User: The target is a tetratricopeptide repeat protein.

Target sequence: MDLLEEYRRANFTFESGDPLGASRMLEPIVEAEPGNAAVRLLLARAYFNSAQLNRAEEQLRTLIERDPSDHYAHHVLGRTLERAGRFSEALPHLRLAAAMHRHNDYDEAVRRAEAWVGKNGGRTEYAAEQSGPEQSGPEQSGPE

Starting binder: MEELEKLLKSGNLTEEQAKELVKEVVKEFDSDEAEELLKIFITAFRRSGAEHFSRMLSMLLRSLEKKQ

The predicted pose of the binder on its target:
Amino acid sequence: MDLLEEYRRANFTFESGDPLGASRMLEPIVEAEPGNAAVRLLLARAYFNSAQLNRAEEQLRTLIERDPSDHYAHHVLGRTLERAGRFSEALPHLRLAAAMHRHNDYDEAVRRAEAWVGKNGGRTEYAAEQSGPEQSGPEQSGPE
Amino acid sequence: MEELEKLLKSGNLTEEQAKELVKEVVKEFDSDEAEELLKIFITAFRRSGAEHFSRMLSMLLRSLEKKQ
């Protein structure tokens, strides 16, 4: 199979709003070319956009391990951790991204995460696995 | 802060010196944040060397100074 052709199809699928489908197409490409950072990053974004947050985290940590100054990988990892409600873990990555590369989106992400950490750090430790924005009440949502 | 910048400019840090620098930078941070930052920087030092570590920490320091 032509891996460049498969990558183009996966990218088209992603841009068309099917990140879950894109992630499934990208997994074998990453396995065939495990050192290809561009493909791995697209896979991480596809996981993020399809709410596969643990899988996104895994790919992003691999990228950062290989290039600790990859500001975009830090930013996306920070956003992934933020969505998982892990704000104290997210903030260092968001800070590093903003420190390495000037971008309004990076600066906003830092401010948002700082607000969450400051609000919760002085009072009650909320469970590490909670989603941050809705700390309340969803225990009554029955729809598993 | 000036002592931290002097050590970073030397560019030839031991791992023990790197740990102390990060601890100083993050001592006023929330403890969970500080712990994660320490892990990130020590991993960068061990995997990518003192030069890479110094560049990353310098960028963080510059960013923190601008916010003050």
């Amino acid at each position: 199979m032509d891996l460049l052709e498969e990558y183009r199809r996966a990218n088209f699928t992603f841009e068309s709003g099917d990140p879950l489908g894109a992630s499934r197409m990208l997994e074998p490409i990453v396995e065939a070319e495990p050192g290809n950072a561009a493909v791995r990053l697209l896979l991480a974004r596809a996981y993020f956009n399809s709410a596969q947050l643990n899988r996104a985290e895994e790919q992003l940590r691999t990228l950062i391990e290989r290039d600790p100054s990859d500001h975009y990988a830090h930013h996306v990892l920070g956003r992934t951790l933020e969505r998982a409600g892990r704000f104290s873990e997210a903030l260092p990555h968001l800070r590093l991204a903003a420190a390495m590369h000037r971008h309004n989106d990076y600066d906003e992400a830092v401010r948002r995460a700082e607000a969450w950490v400051g609000k919760n750090g002085g009072r009650t430790e909320y469970a590490a696995e909670q989603s941050g924005p809705e700390q309340s009440g969803p225990e009554q949502s029955g729809p598993e | 802060m000036e002592e931290l910048e002097k050590l970073l400019k030397s560019g030839n840090l031991t791992e023990e010196q790197a740990k102390e620098l990060v601890k100083e930078v993050v001592k006023e941070f929330d403890s969970d944040e500080a712990e994660e930052l320490l892990k990130i920087f020590i991993t960068a030092f061990r995997r990518s060397g003192a030069e890479h570590f110094s560049r990353m920490l310098s960028m963080l320091l510059r960013s923190l100074e601008k916010k003050q």

Every structure and effect discussed here is a computer prediction, with no experiment to confirm it.

Is L60I predicted to weaken or strengthen the binder's association with the target?

Reply: It is predicted to weaken it. L60, in binder helix 4, only grazes the target's R95, L96 and A99. The pose shifts, and isoleucine meets the target's S69 and M100 instead. Branching close to the backbone may fit poorly here. The starting design remains the parent, the best so far and the basis for the next step.

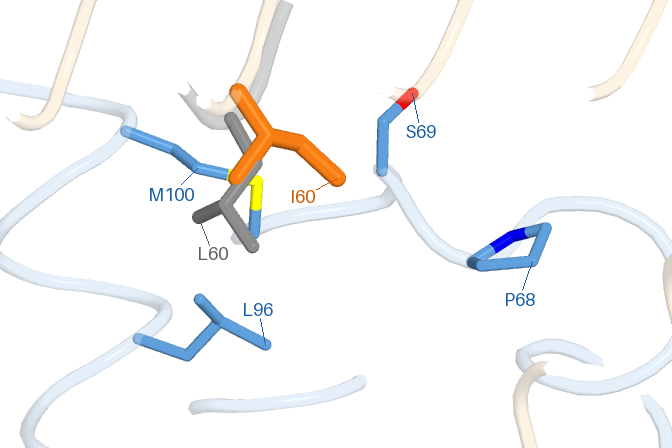
L60I near target S69 and M100, with the old binder laid onto the new pose, the old side chain gray, the new one orange and target residues blue. Each close-up shows one of several predicted models, with close polar atoms joined by dashes; a bond that most other predictions lack is treated as absent in the text.

User: I'm deciding whether to order L37M/I40L. Is it expected to bind better or worse than the parent?

Reply: Worse; predicted binding drops. Both positions lie in binder helix 3. M37 keeps leucine's contact with the target's P92, while L40 keeps the target's H93 and L96 and adds H74. These contacts don't explain the drop, and neither substitution can be blamed alone.

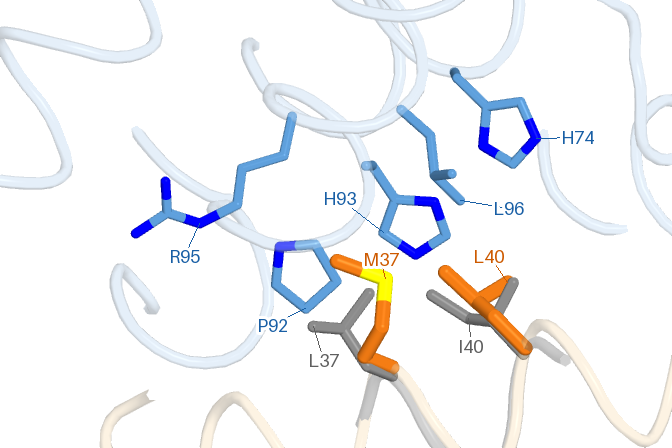
L37M/I40L with target H74, P92, H93 and L96.

User: True or false: D32K/I40L is predicted to bind less tightly than the parent.

Reply: True. Binder position 32 stays peripheral, brushing the target's E89 instead of S88. L40 again reaches the target's H74, but loses H93. Since both weaker variants share I40L, isoleucine's shape may suit this patch better, though leucine is not tested alone.

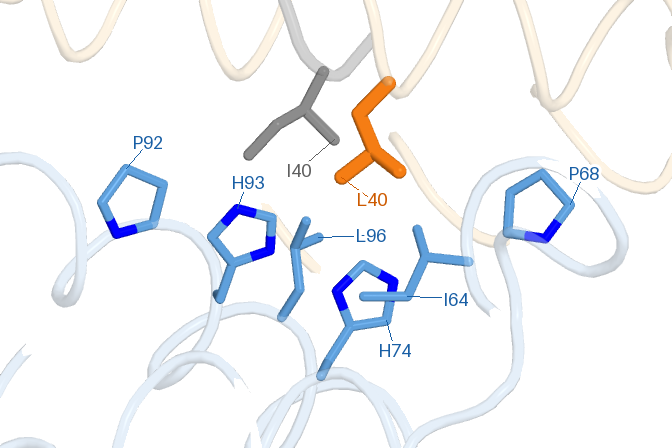
I40L with target H74, H93 and L96.

User: Suppose someone swaps in E33W. Would that be an upgrade for binding?

Reply: No, a large predicted downgrade. In binder helix 3, E33 rests against the target's L91 and P92 and forms a salt bridge with its R95. With tryptophan, the binder cannot be placed reliably. Losing the charge pair and adding a bulky ring could both contribute.

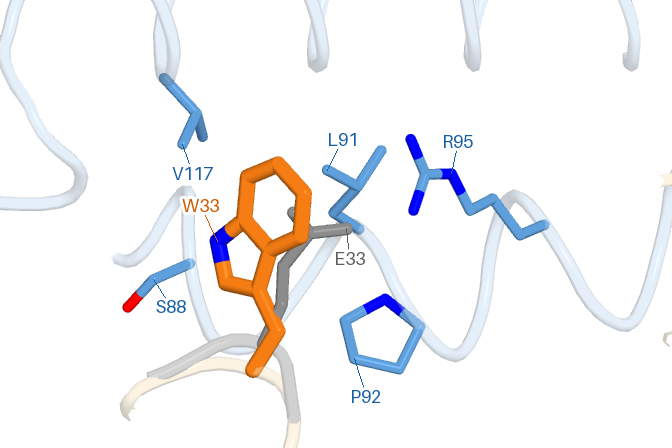
E33W with target L91, P92 and R95.

User: Does M56V weaken or strengthen the modelled association?

Reply: It weakens it greatly in the prediction. M56, in binder helix 4, lies against P68 in a target loop, and the valine variant has no dependable placement. Valine is shorter and less comfortable in a helix, so it may lack the reach of flexible methionine.

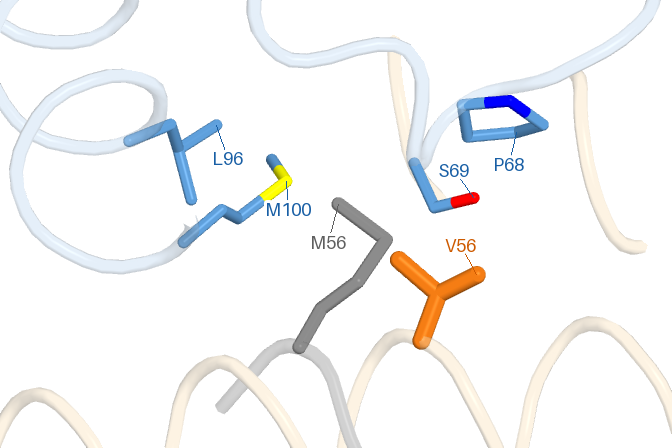
M56V with target P68, L96 and M100.

User: If I order D32N/F41Y, should I expect better or worse binding?

Reply: Far worse, by prediction. In helix 3 of the parent, D32 hardly reaches the target's S88, while F41 sits against the target's L96. The variant's binding arrangement is uncertain. A hydroxyl in that nonpolar contact could be costly, but its effect can't be separated from D32N.

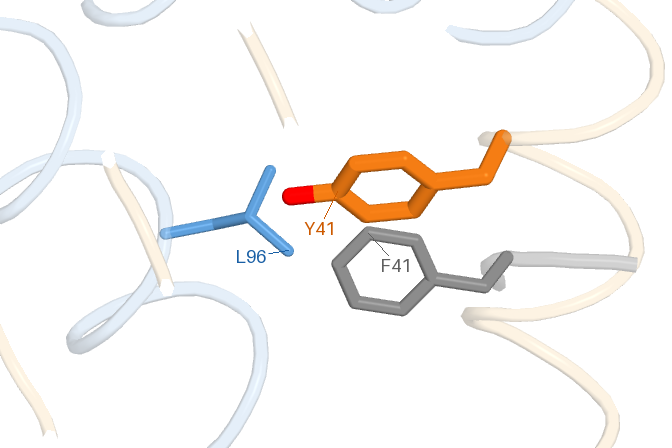
F41Y with target L96.

User: True or false: E36L binds less tightly than the parent in the model.

Reply: True, predicted binding is weaker. E36, in binder helix 3, makes a salt bridge with the target's R61 and a hydrogen bond to H93. Leucine keeps only the contact with the target's P92, and the pose shifts. The polar bonds seem to outweigh any repulsion between E36 and the target's nearby E89.

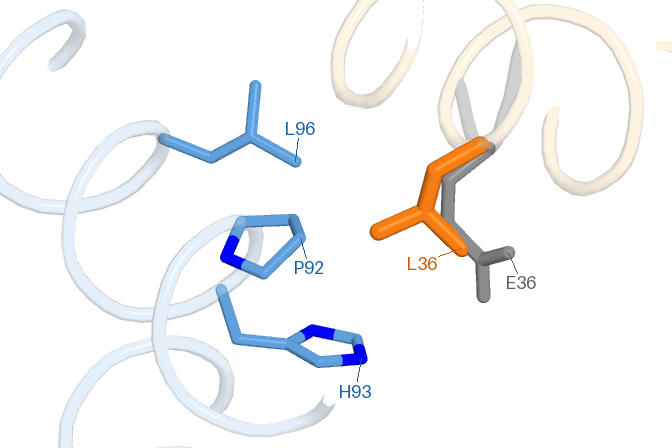
E36L with target P92, H93 and L96, the old binder laid onto the new pose.

User: Would swapping in R47K be an upgrade?

Reply: No, the prediction is more of a wash. Lysine at this helix 3 position still touches the target's E65 but loses arginine's salt bridge to it. That bridge apparently adds little, and the parent keeps R47.

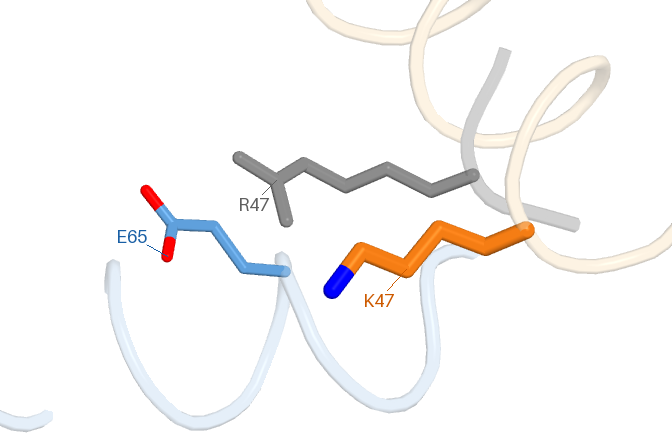
R47K with target E65.

User: Does E33D/H52N weaken or strengthen the computed association?

Reply: It is computed to weaken it, and leaves the binder's position in doubt. Aspartate keeps the charge of E33 but may be too short to reach the target's R95. H52, in binder helix 4, normally touches the target's P68, so either substitution could be responsible.

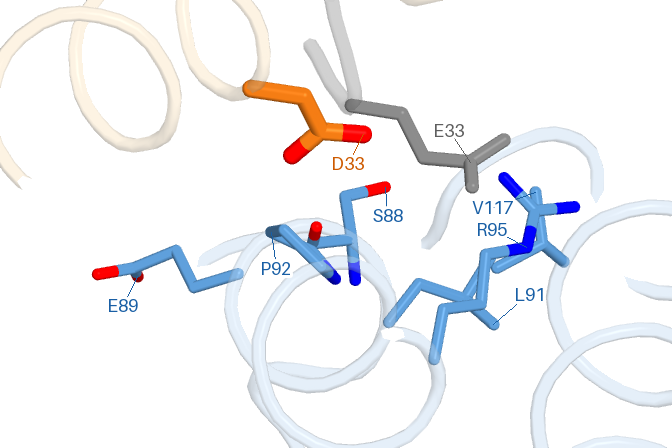
E33D with target L91, P92 and R95.

User: I'm considering ordering E33F/I40N. Better or worse than the parent?

Reply: Much worse in the prediction, with no trustworthy arrangement of the complex. Phenylalanine cannot form a salt bridge with the target's R95, and asparagine puts a polar group where I40 covers the target's H93 and L96. Both are plausible costs, but their shares are unknown.

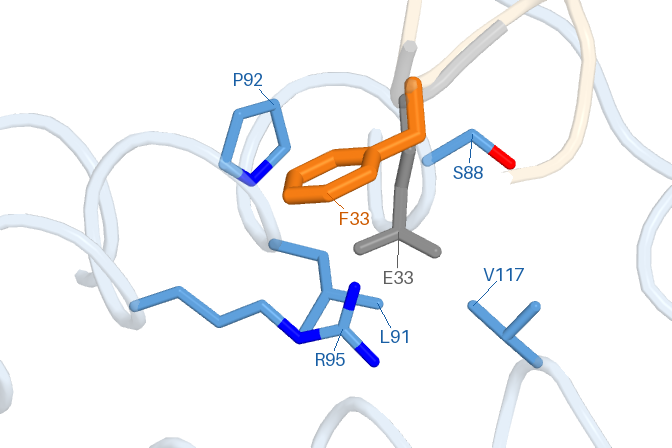
E33F with target L91, P92 and R95.

User: True or false: L60G is expected to bind less tightly than the parent.

Reply: True, and by a wide predicted margin; the model finds no convincing placement. Although the binder's L60 only skims the target's R95, L96 and A99, glycine removes the side chain entirely. That may leave a cavity and loosen helix 4.

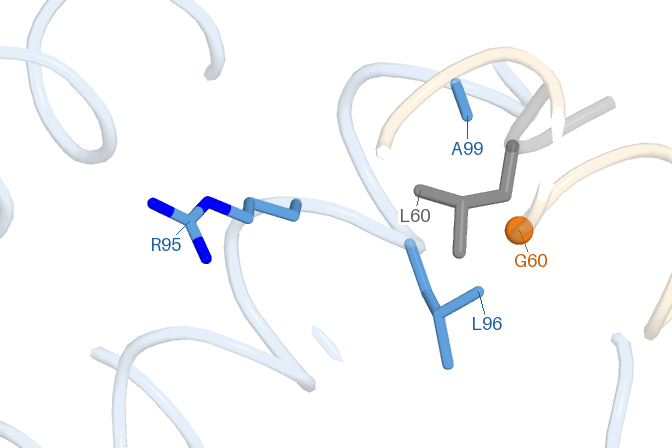
L60G with target R95, L96 and A99.

User: Suppose V26A goes in. Is that an upgrade?

Reply: Yes, a large predicted upgrade. Position 26, in binder helix 2, makes no lasting target contact as either residue. Elsewhere, the binder's D30 gains a hydrogen bond to the target's S88, and E33 also touches S88. The binder's R47 loses its bridge to the target's E65 and meets P68. The effect looks indirect, perhaps because a smaller side chain lets the binder's helices settle differently. This variant becomes the parent.

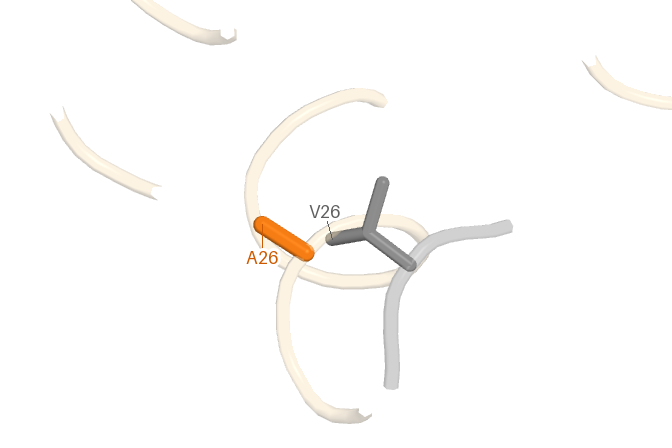
V26A, with no target residue close enough to be drawn.

User: Does adding A44I/S63E weaken or strengthen the association?

Reply: It is predicted to strengthen it. I44, in binder helix 3, offers a larger nonpolar surface to the target's P68, which the binder's M56 no longer touches. In helix 4, S63 only brushes the target's A99, whereas E63 lies along A98 and A99, despite the like charge of the target's D107 nearby. Either substitution may supply the gain, and both carry forward.

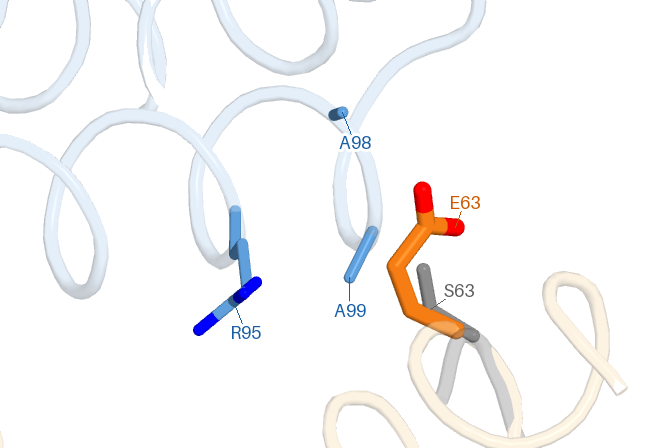
S63E with target R95, A98 and A99.

User: Should I expect an order of I40T/L60A to bind better or worse than this parent?

Reply: Far worse; predicted binding falls sharply. The binder's I40 spans the target's P92, H93 and L96, but threonine keeps only H93. Alanine at 60 gives up leucine's contact with the target's R95 and just grazes L96. Together they probably leave the middle of the interface underfilled.

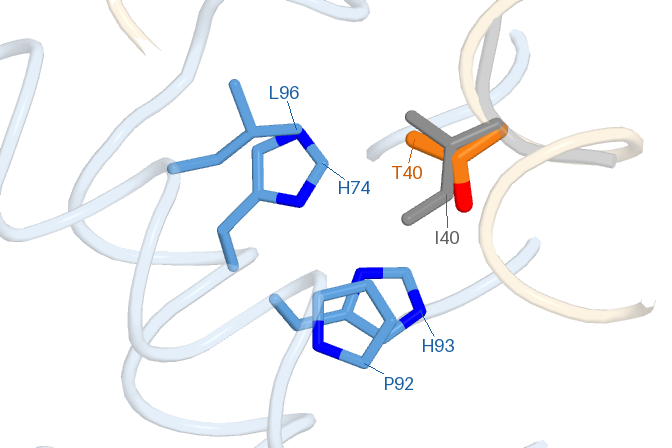
I40T with target P92, H93 and L96.

User: True or false: K67R is predicted to bind less tightly than the parent.

Reply: False; predicted binding is roughly equal. K67, at the end of binder helix 4, forms a salt bridge with the target's E114, which arginine only just reaches. This outlying pair seems to matter little, and K67 stays.

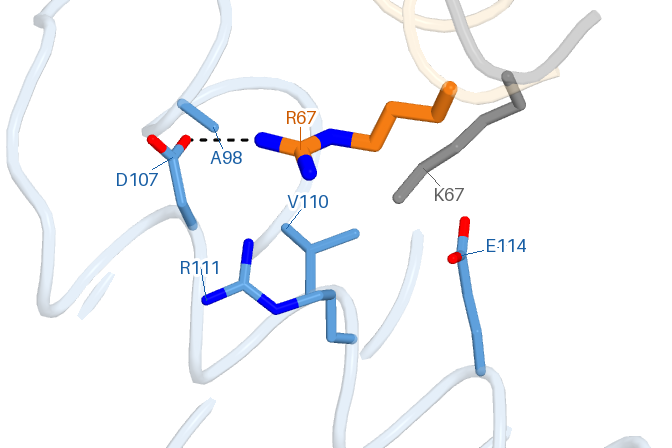
K67R with target R111 and E114.

User: Would E63P be an upgrade?

Reply: No, a predicted downgrade. The binder's E63 rests on the target's A98 and A99, while proline holds no stable contact. Proline also lacks the backbone hydrogen that a helix needs for bonding, so it may distort helix 4.

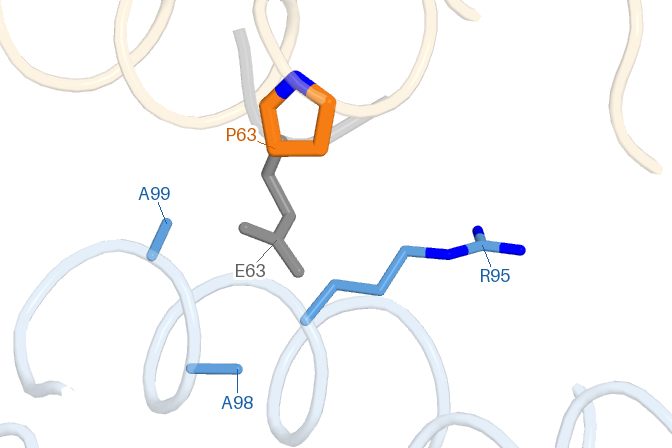
E63P with target A98 and A99.

User: Does D32E/K67R weaken or strengthen the association?

Reply: Neither, according to the prediction. The binder's E32 comes near the like-charged target E89. R67 does form a salt bridge with the target's E114 this time, but also approaches the target's positive R95. The effects may cancel or simply be small, and the parent stands.

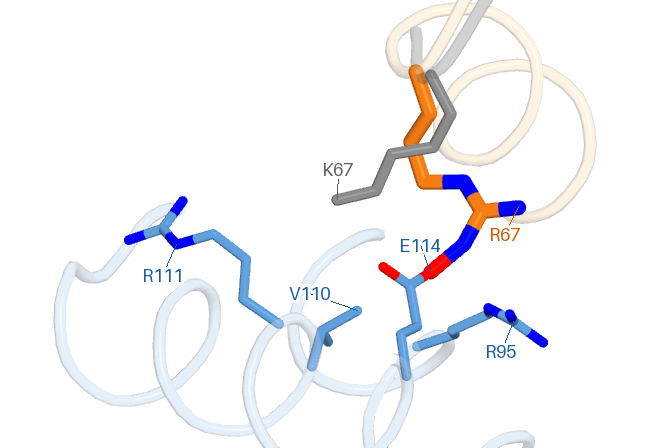
K67R with target R95, R111 and E114.

User: I'm weighing an order of L60Y. Does it bind better or worse than the parent?

Reply: Better; predicted binding improves. The binder's L60 leans on the target's R95, while tyrosine extends across P92, R95 and L96. The binder's F41 loses its contact with L96. A broad ring probably covers this surface more fully than leucine, consistent with the losses from isoleucine and glycine. L60Y is kept.

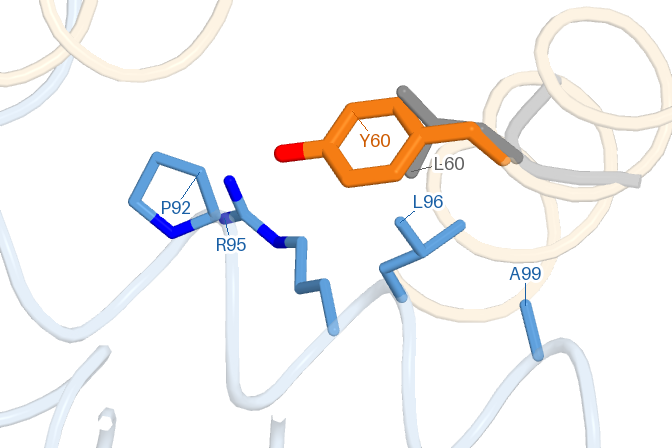
L60Y with target P92, R95 and L96.

User: Which design comes out best overall?

Reply: The one carrying V26A/A44I/L60Y/S63E. It is predicted to bind far better than the starting design, and its interface is modelled with confidence.

Final binder: MEELEKLLKSGNLTEEQAKELVKEVAKEFDSDEAEELLKIFITIFRRSGAEHFSRMLSMYLRELEKKQ

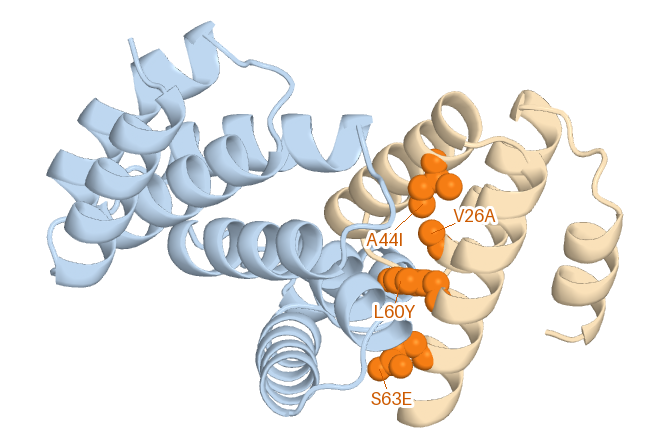
The whole final complex, with the target pale blue, the binder pale orange and side chains that differ from the start as orange spheres.

User: What does this target want from a binder?

Reply: The predictions favor close coverage of the target's helical surface from P92 to M100 by binder helices 3 and 4. That means tyrosine at binder position 60 over P92, R95 and L96, isoleucine at 40 against P92 and H93, and a long, flexible methionine at 56, which ends up against L96 and M100. Isoleucine at 44 by the target's P68 and glutamate at 63 along A98 and A99 help as a pair. Away from the interface, alanine is favored over valine at binder position 26.

They also favor glutamates at binder positions 33 and 36, the first pairing with the target's R95 and the second with R61 and H93. Exchanging lysine and arginine at 47 or 67 makes little predicted difference.

The changes to avoid, on these predictions, are hydrophobic replacements for those two glutamates, valine at 56, isoleucine or glycine at 60, and proline at 63. Leucine or small polar residues at 40 also look unfavorable, although they appear only alongside other substitutions.